Redesigning a minibinder against a Sphingomonas DUF3168 domain-containing protein

The target was a DUF3168 domain-containing protein from Sphingomonas.

Target sequence: MTVVGTGGGTGAVRAAVLARLRAQVAVTRVFEGAAAKGTVPFLTLREWSAGDWGTKDRAGRELRIGVAVRDEGESGARAVALAAEAEAALLSLPSVSGWRVVTAVPVRNVLLNEGQTGRGTARWVVLVDVRVRIMEEA

Starting minibinder: DEEEESEEEEERRLREELEDMMANARFMLRDILRIMREGGSRSDLEFLIREFILFLRRLIRAIRRFLAR

The two are predicted to dock like this:
């Protein structure tokens, strides 16, 4: 039997991340997890993991957060711009639910061409990964 | 050009955009309500609500553009 609730105390942080992405990045929709069909440009939260990072005295978590911005067009410029908004949003997360953000650093930001639509328009993806270390407030 | 995207095709695309934005709004509201039920702190809720309001401003502008067509 697993404990019902926040699942280790980072659920409110995940909700904050989603809210910030939805508000701060000018995409039509933010999806959680596996890619779904959506109206471009859209963003997916494709990676969320939380590992132990604390000291003996204070609980800490290292979050690995990955998003993808997907767009279609002659160039990836709009996807790149929206990905910059996403990266900034992830690097400026507030403290939530008793967790203080200690560091937030970019890990990866890469533009990819993923082929063409049926009408020949290029498909663009920008992958943005960040690492956020949070520590339990005393 | 209009011949490459008819007014009917443009209207359909705009409607799909609005539907996706409305889905986004529904998920934001569900997250707020979930945190309220789970006893989230006042500051957590204020943050989530502030972000929700910012998104709603974008949604309202999009709705106005669609209706002005």

All structures and binding effects described here were predicted by computer, and none was measured at the bench.

Round 1. The swap p.Arg58Lys made predicted binding much weaker. From the binder's second helix, Arg58 had hydrogen bonded to the backbone of target Arg22, Val25 and Val27, where a helix runs into a loop, and had rested against Ala26. Lysine bonded to the backbone of target Arg22, Ala23 and Val25 but lost the contacts with Val27 and Ala26. Since the positive charge was retained, the site probably depended on arginine's reach and its broad, flat array of hydrogen bond donors. The starting design remained the current lead.

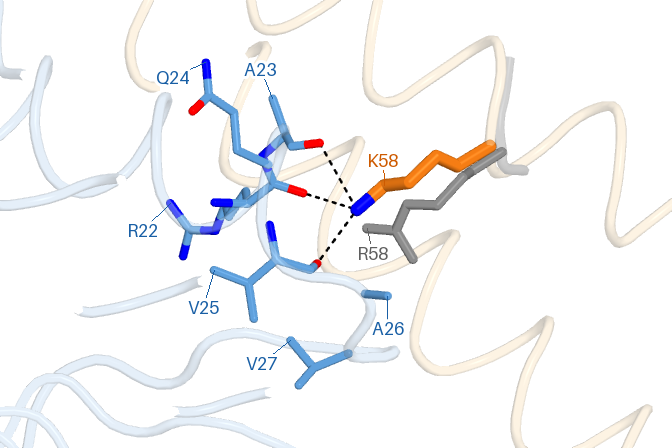
The swap p.Arg58Lys is shown beside target Arg22 through Val27, with the old side chain in gray, the new one in orange and the target's residues in blue. In every panel, a dashed line is a polar contact in that particular model; some don't hold up in repeat predictions, and the text doesn't count them.

Round 2. With p.Ala23Trp + p.Glu51Gly, the design was far less likely to bind, by the model. Ala23, on the binder's first helix, had sat against target Arg29. Glu51, on the second, had formed a salt bridge with target Arg20, hydrogen bonded to Gln24 and lain across Ala19 and Ala23. The variant could not be placed reliably, so its contacts were unknown. Tryptophan may have been too bulky, while glycine removed a well-connected side chain and tends to destabilize helices. Either could have caused the drop.

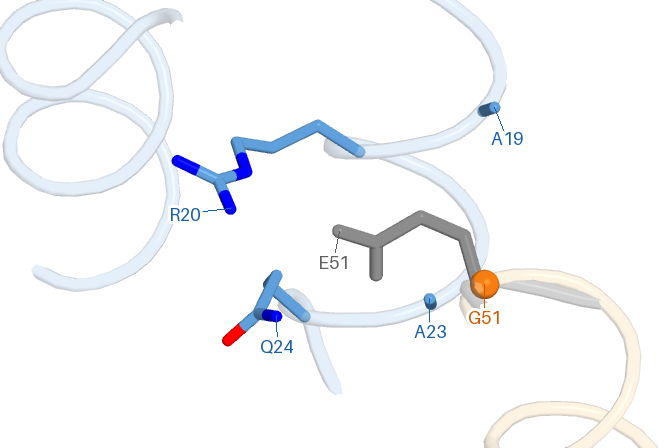
The swap p.Glu51Gly is shown near target Ala19, Arg20, Ala23 and Gln24, with the variant laid onto the earlier design's pose.

Round 3. After p.Met21Leu, predicted affinity decreased sharply. Met21, on the binder's first helix, had packed against target loop residue Thr28, whereas leucine only grazed Val27 and Thr28. Binder Glu17 also lost its contacts with target Thr28 and Thr39, although binder Asp20 now touched Thr28. Both methionine and leucine are hydrophobic, so the difference was plausibly one of shape: the longer, unbranched chain could reach a surface that the branched one fitted poorly.

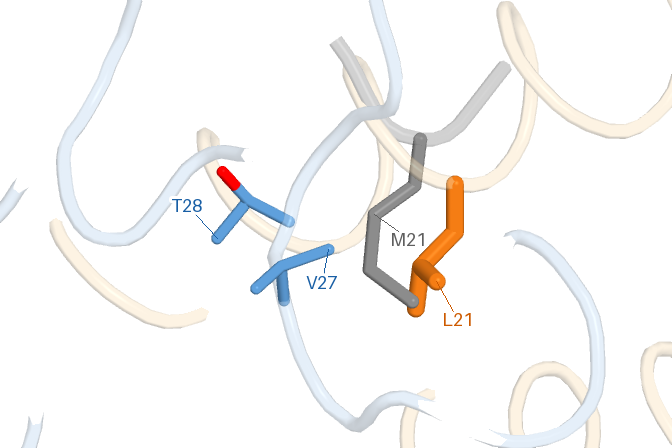
The swap p.Met21Leu is shown next to target Val27 and Thr28.

Round 4. The swap p.Glu17Leu greatly reduced predicted binding. One helical turn from Met21, binder Glu17 had lain against both Thr28 and Thr39 in the target's loops. Leucine kept only the Thr28 contact. Glutamate's length and polar tip may have suited the space between these threonines better, although the lost contact alone did not clearly account for so large a drop.

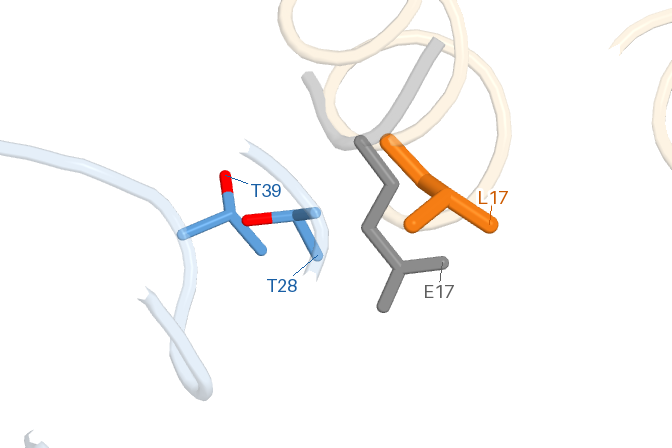
The swap p.Glu17Leu is shown with target Thr28 and Thr39.

Round 5. For p.Asp31Glu, predicted binding was far weaker. Asp31, on the binder's first helix, had made a salt bridge with target Arg22 while lying close to the like-charged target Glu32. The model found no dependable pose for the variant. The swap preserved the charge and added just one methylene group, which suggested that the exact placement of the carboxylate mattered. A longer side chain might have overshot the arginine or approached Glu32.

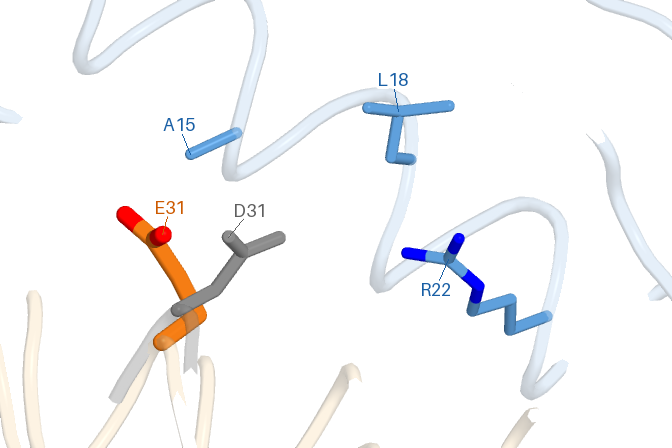
The swap p.Asp31Glu is shown near target Ala15, Leu18 and Arg22.

Round 6. The pair p.Glu17Ala + p.Met28Tyr left the design much less likely to bind, by the model. Binder Glu17 had touched target Thr28 and Thr39, and binder Met28, on the first helix, had nestled against Ala19 and Arg22 of the target helix. The variant's position was too uncertain to assign contacts. Alanine was probably too short to span the threonines, and a rigid tyrosine ring may have fitted less easily than flexible methionine, but their effects could not be separated.

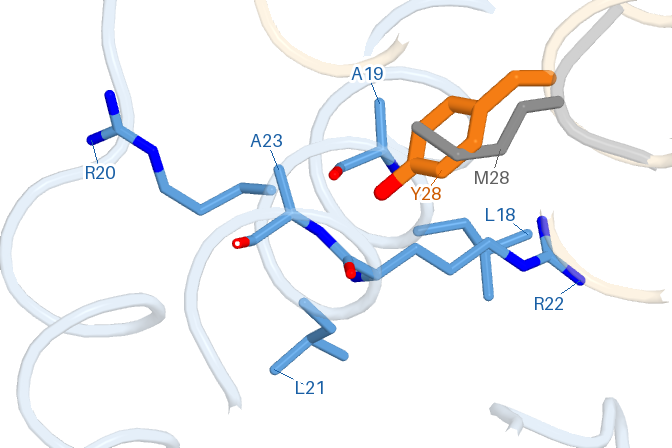
The swap p.Met28Tyr is shown against target Leu18 through Ala23, with the variant laid onto the earlier design's pose.

Round 7. With p.Glu17Thr + p.Arg58Trp, predicted affinity decreased steeply. No trustworthy pose emerged. Threonine is shorter than the glutamate that had reached the target's loop threonines, and its branching near the backbone is a poor match for a helix. Tryptophan was unlikely to reproduce the hydrogen bonds from binder Arg58 to the target backbone. Both positions had already proved sensitive on their own, so both swaps were suspects.

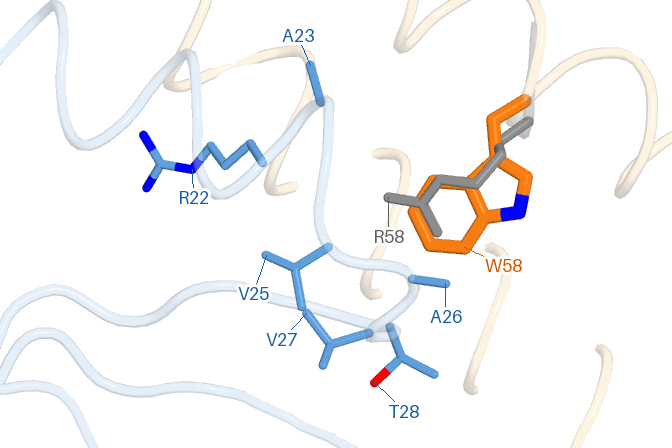
The swap p.Arg58Trp is shown beside target Arg22, Ala23 and Val25 through Thr28.

Round 8. The swap p.Glu51Lys made the design far less likely to bind, by the model. It put a positive charge where binder Glu51 had paired with target Arg20 and hydrogen bonded to Gln24. The model could not settle on a binding position, but turning an attraction to Arg20 into a repulsion was a likely explanation. This single swap showed that position 51 was sensitive in itself, which round 2 had left open.

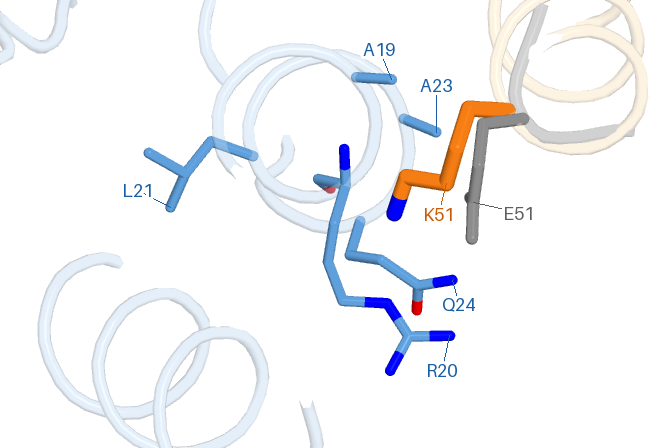
The swap p.Glu51Lys is shown near target Ala19, Arg20, Ala23 and Gln24, with the variant laid onto the earlier design's pose.

Round 9. Following p.Asn24Phe + p.Arg58Tyr, predicted binding was heavily reduced. Asn24, on the binder's first helix, had hydrogen bonded to target Arg22 and to the backbone of strand residue Val30, while packing against Arg22 and Arg29. Phenylalanine's side chain cannot form those bonds, and tyrosine's hydroxyl seemed a poor substitute for the guanidinium group of binder Arg58. With no reliable pose and no separate test of either swap, the blame could not be divided.

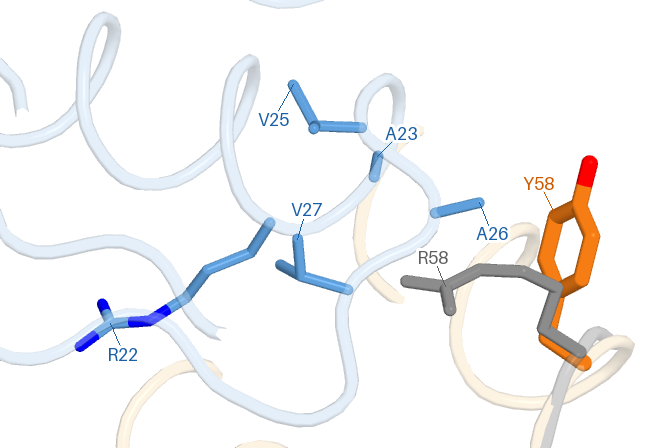
The swap p.Arg58Tyr is shown with target Arg22, Ala23, Val25, Ala26 and Val27, with the variant laid onto the earlier design's pose.

Round 10. The combination p.Asp44Ile + p.Arg58Met gave much weaker predicted binding. Asp44, on the binder's second helix, had touched target Val96 and Ser97 and hydrogen bonded to the serine's side chain and backbone. Both swaps replaced hydrogen bonding groups with hydrocarbon-rich side chains, and the resulting pose was uncertain. Because every earlier replacement of Arg58 had come with a large drop, this round said little about isoleucine at position 44.

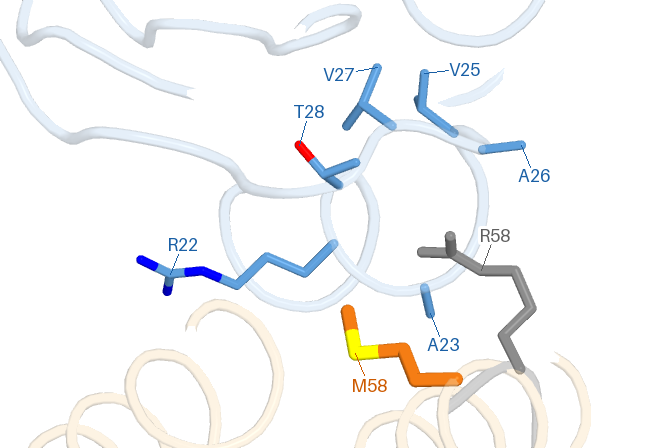
The swap p.Arg58Met is shown beside target Arg22, Ala23 and Val25 through Thr28, with the variant laid onto the earlier design's pose.

Round 11. With p.Ala23Ser, predicted affinity decreased, though less than in the earlier rounds. Serine kept binder Ala23's packing against target Arg29 and added a hydrogen bond to it, and binder Asp20 gained contact with target Thr28. These gains did not explain the outcome. Serine's lower helix propensity, or the cost of stripping water from its hydroxyl, may have outweighed the new bond.

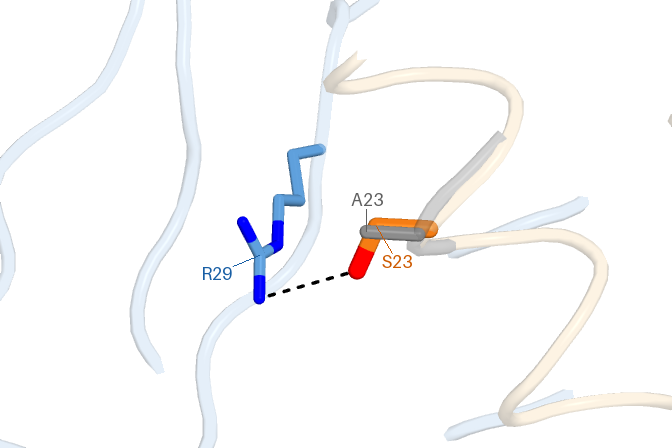
The swap p.Ala23Ser is shown next to target Arg29.

Round 12. For p.Glu17Arg + p.Ala23Ile, predicted binding was severely reduced. The model offered no credible placement for this variant. Arginine reversed the charge of the binder residue beside target Thr28 and Thr39, and isoleucine put a bulky, branched group where alanine had met target Arg29. Charge or crowding could have been responsible. The starting design was still the current lead.

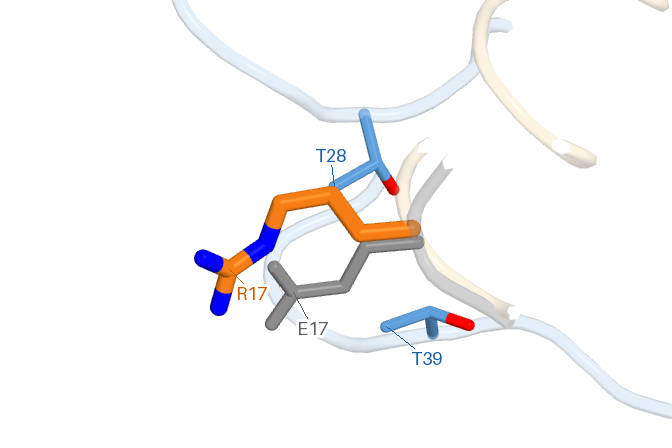
The swap p.Glu17Arg is shown with target Thr28 and Thr39.

Round 13. With p.Glu16Ala + p.Asp44Phe, predicted binding was improved. On the binder's first helix, Glu16 had only brushed target Thr39, whereas alanine packed against it. Binder Phe44 gave up aspartate's hydrogen bonds to target Ser97 but stayed against Val96 and Ser97, and it also reached Ala12 and Ala16 on the target helix. The ring plausibly covered a nonpolar patch, while the smaller residue at binder position 16 may have allowed a snugger fit. Neither swap was tested alone, so they shared the credit, and both were carried into the new current lead.

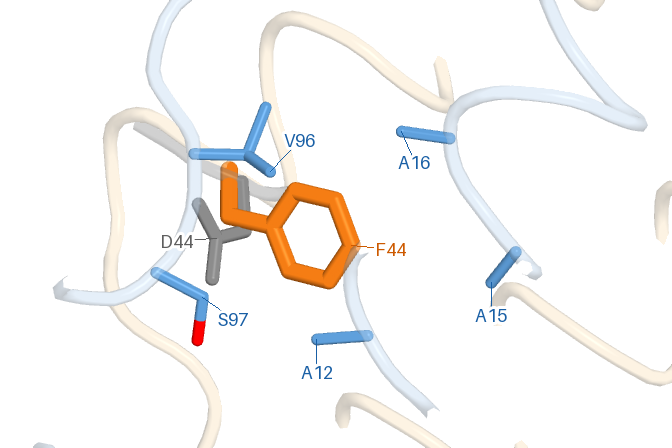
The swap p.Asp44Phe is shown among target Ala12, Ala15, Ala16, Val96 and Ser97.

Round 14. Adding p.Glu51Gln to the current lead made predicted binding weaker. Glutamine preserved the packing on target Ala19, Arg20 and Ala23 and the hydrogen bond to Gln24, but the salt bridge with Arg20 disappeared. Binder Phe44 also lost touch with target Ser97. Since glutamine is nearly the same shape as glutamate, the result pointed to the value of the negative charge, in keeping with the larger drop for lysine. Glu51 was retained.

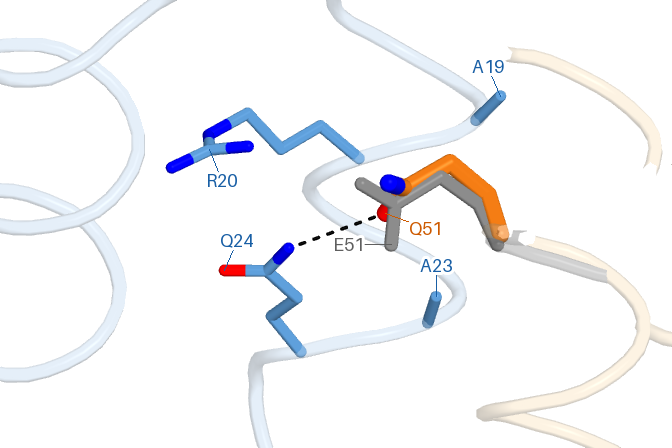
The swap p.Glu51Gln is shown near target Ala19, Arg20, Ala23 and Gln24.

Round 15. After p.Phe27Asp, predicted affinity increased. Phe27, on the binder's first helix, had leaned on target Arg22, whereas aspartate formed salt bridges with both Arg22 and Arg29. Binder Asp20 lost its own salt bridge to Arg29, and Phe44 its contact with target Ser97, yet the balance was favorable. A carboxylate between two arginines apparently suited this positive patch better than an aromatic ring. The swap joined those from round 13 in the current lead.

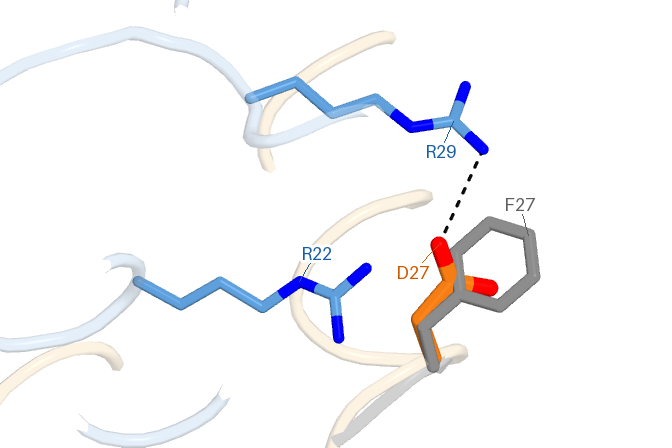
The swap p.Phe27Asp is shown with target Arg22 and Arg29.

Round 16. The pair p.Met28Trp + p.Leu48Phe made the design much less likely to bind, by the model. In the current lead, binder Met28 touched target Arg22, and Leu48, on the second helix, only skimmed target Ala15 and Ala19. Both new rings packed on Ala19, and tryptophan kept the Arg22 contact. However, binder Arg30 now lay close to the like-charged target Arg22. Repulsion or crowding may have outweighed the extra packing, and neither swap was kept.

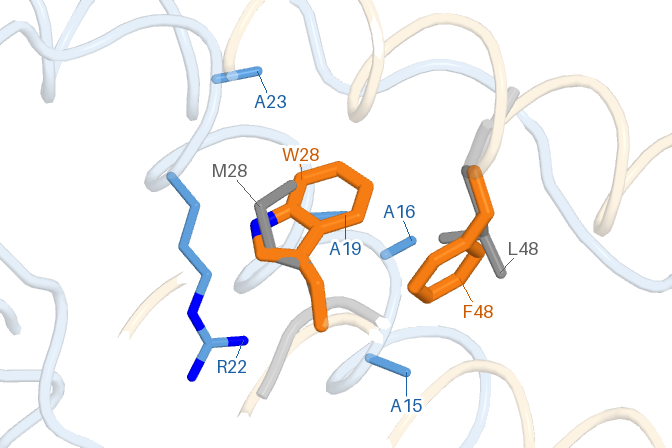
The swaps p.Met28Trp + p.Leu48Phe are shown against target Ala15, Ala16, Ala19, Arg22 and Ala23.

Round 17. With p.Phe55Tyr, predicted binding was reduced. On the binder's second helix, both rings made only glancing contact with target Arg22, Ala23 and Thr28. Farther away, binder Ala16 lost its packing and its backbone hydrogen bond with target Thr39. The added hydroxyl may have nudged the binder, but the local contacts gave no clear reason for the result. Phe55 stayed.

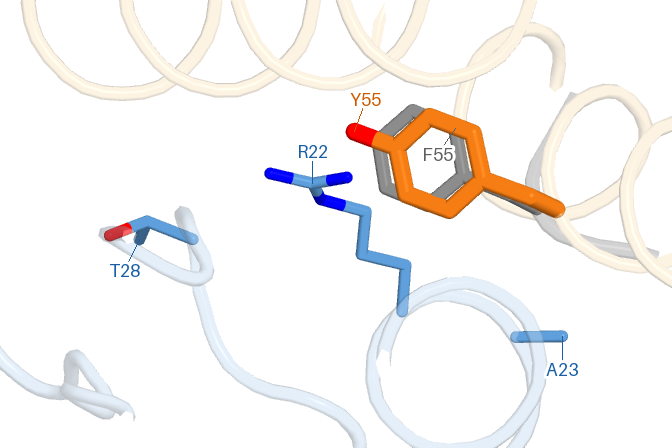
The swap p.Phe55Tyr is shown near target Arg22, Ala23 and Thr28.

The best design overall was the one from round 15, carrying p.Glu16Ala + p.Phe27Asp + p.Asp44Phe. Its predicted binding was much stronger than that of the starting design, and its interface was modelled with confidence.

Final sequence: DEEEESEEEEERRLRAELEDMMANARDMLRDILRIMREGGSRSFLEFLIREFILFLRRLIRAIRRFLAR

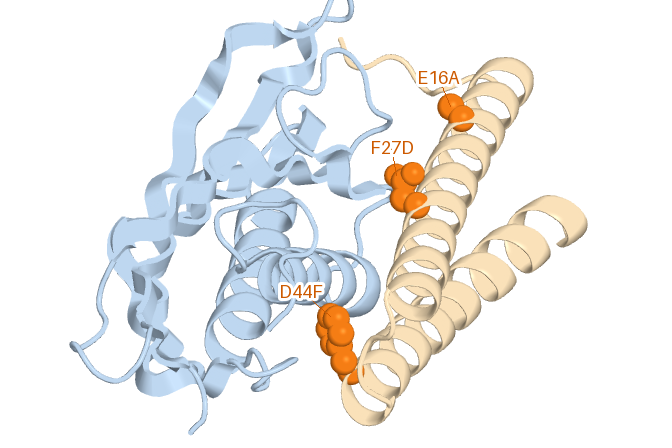
The whole final complex is shown with the target in pale blue, the binder in pale orange and the side chains that differ from the start as orange spheres.

Against this target, the predictions favored well-placed acids facing its arginines: binder Asp27 between Arg22 and Arg29, Asp31 at Arg22, and Glu51 at Arg20. They also favored binder Arg58 for hydrogen bonding to the backbone at the end of the target helix, with Glu17 and Met21 against the target's loop threonines and alanine at binder position 23. Binder Ala16 beside target Thr39 and Phe44 over target Ala12, Ala16 and Val96 were favored as a pair. Binder Asp20, Asn24 and Phe47 also contributed contacts, as did Glu3 and Glu9 through salt bridges to target Arg119, but none was changed on its own.

The changes to avoid, by these predictions, were neutralizing or reversing the charge of binder Glu51, lengthening Asp31, replacing Arg58, putting leucine at position 17 or 21, and adding a hydroxyl at position 23 or 55. Aromatic rings at binder position 28 were also disfavored, though only tested alongside other swaps. Even conservative swaps often weakened predicted binding, so the model appeared to favor side chains that matched each site in length and shape as well as in charge.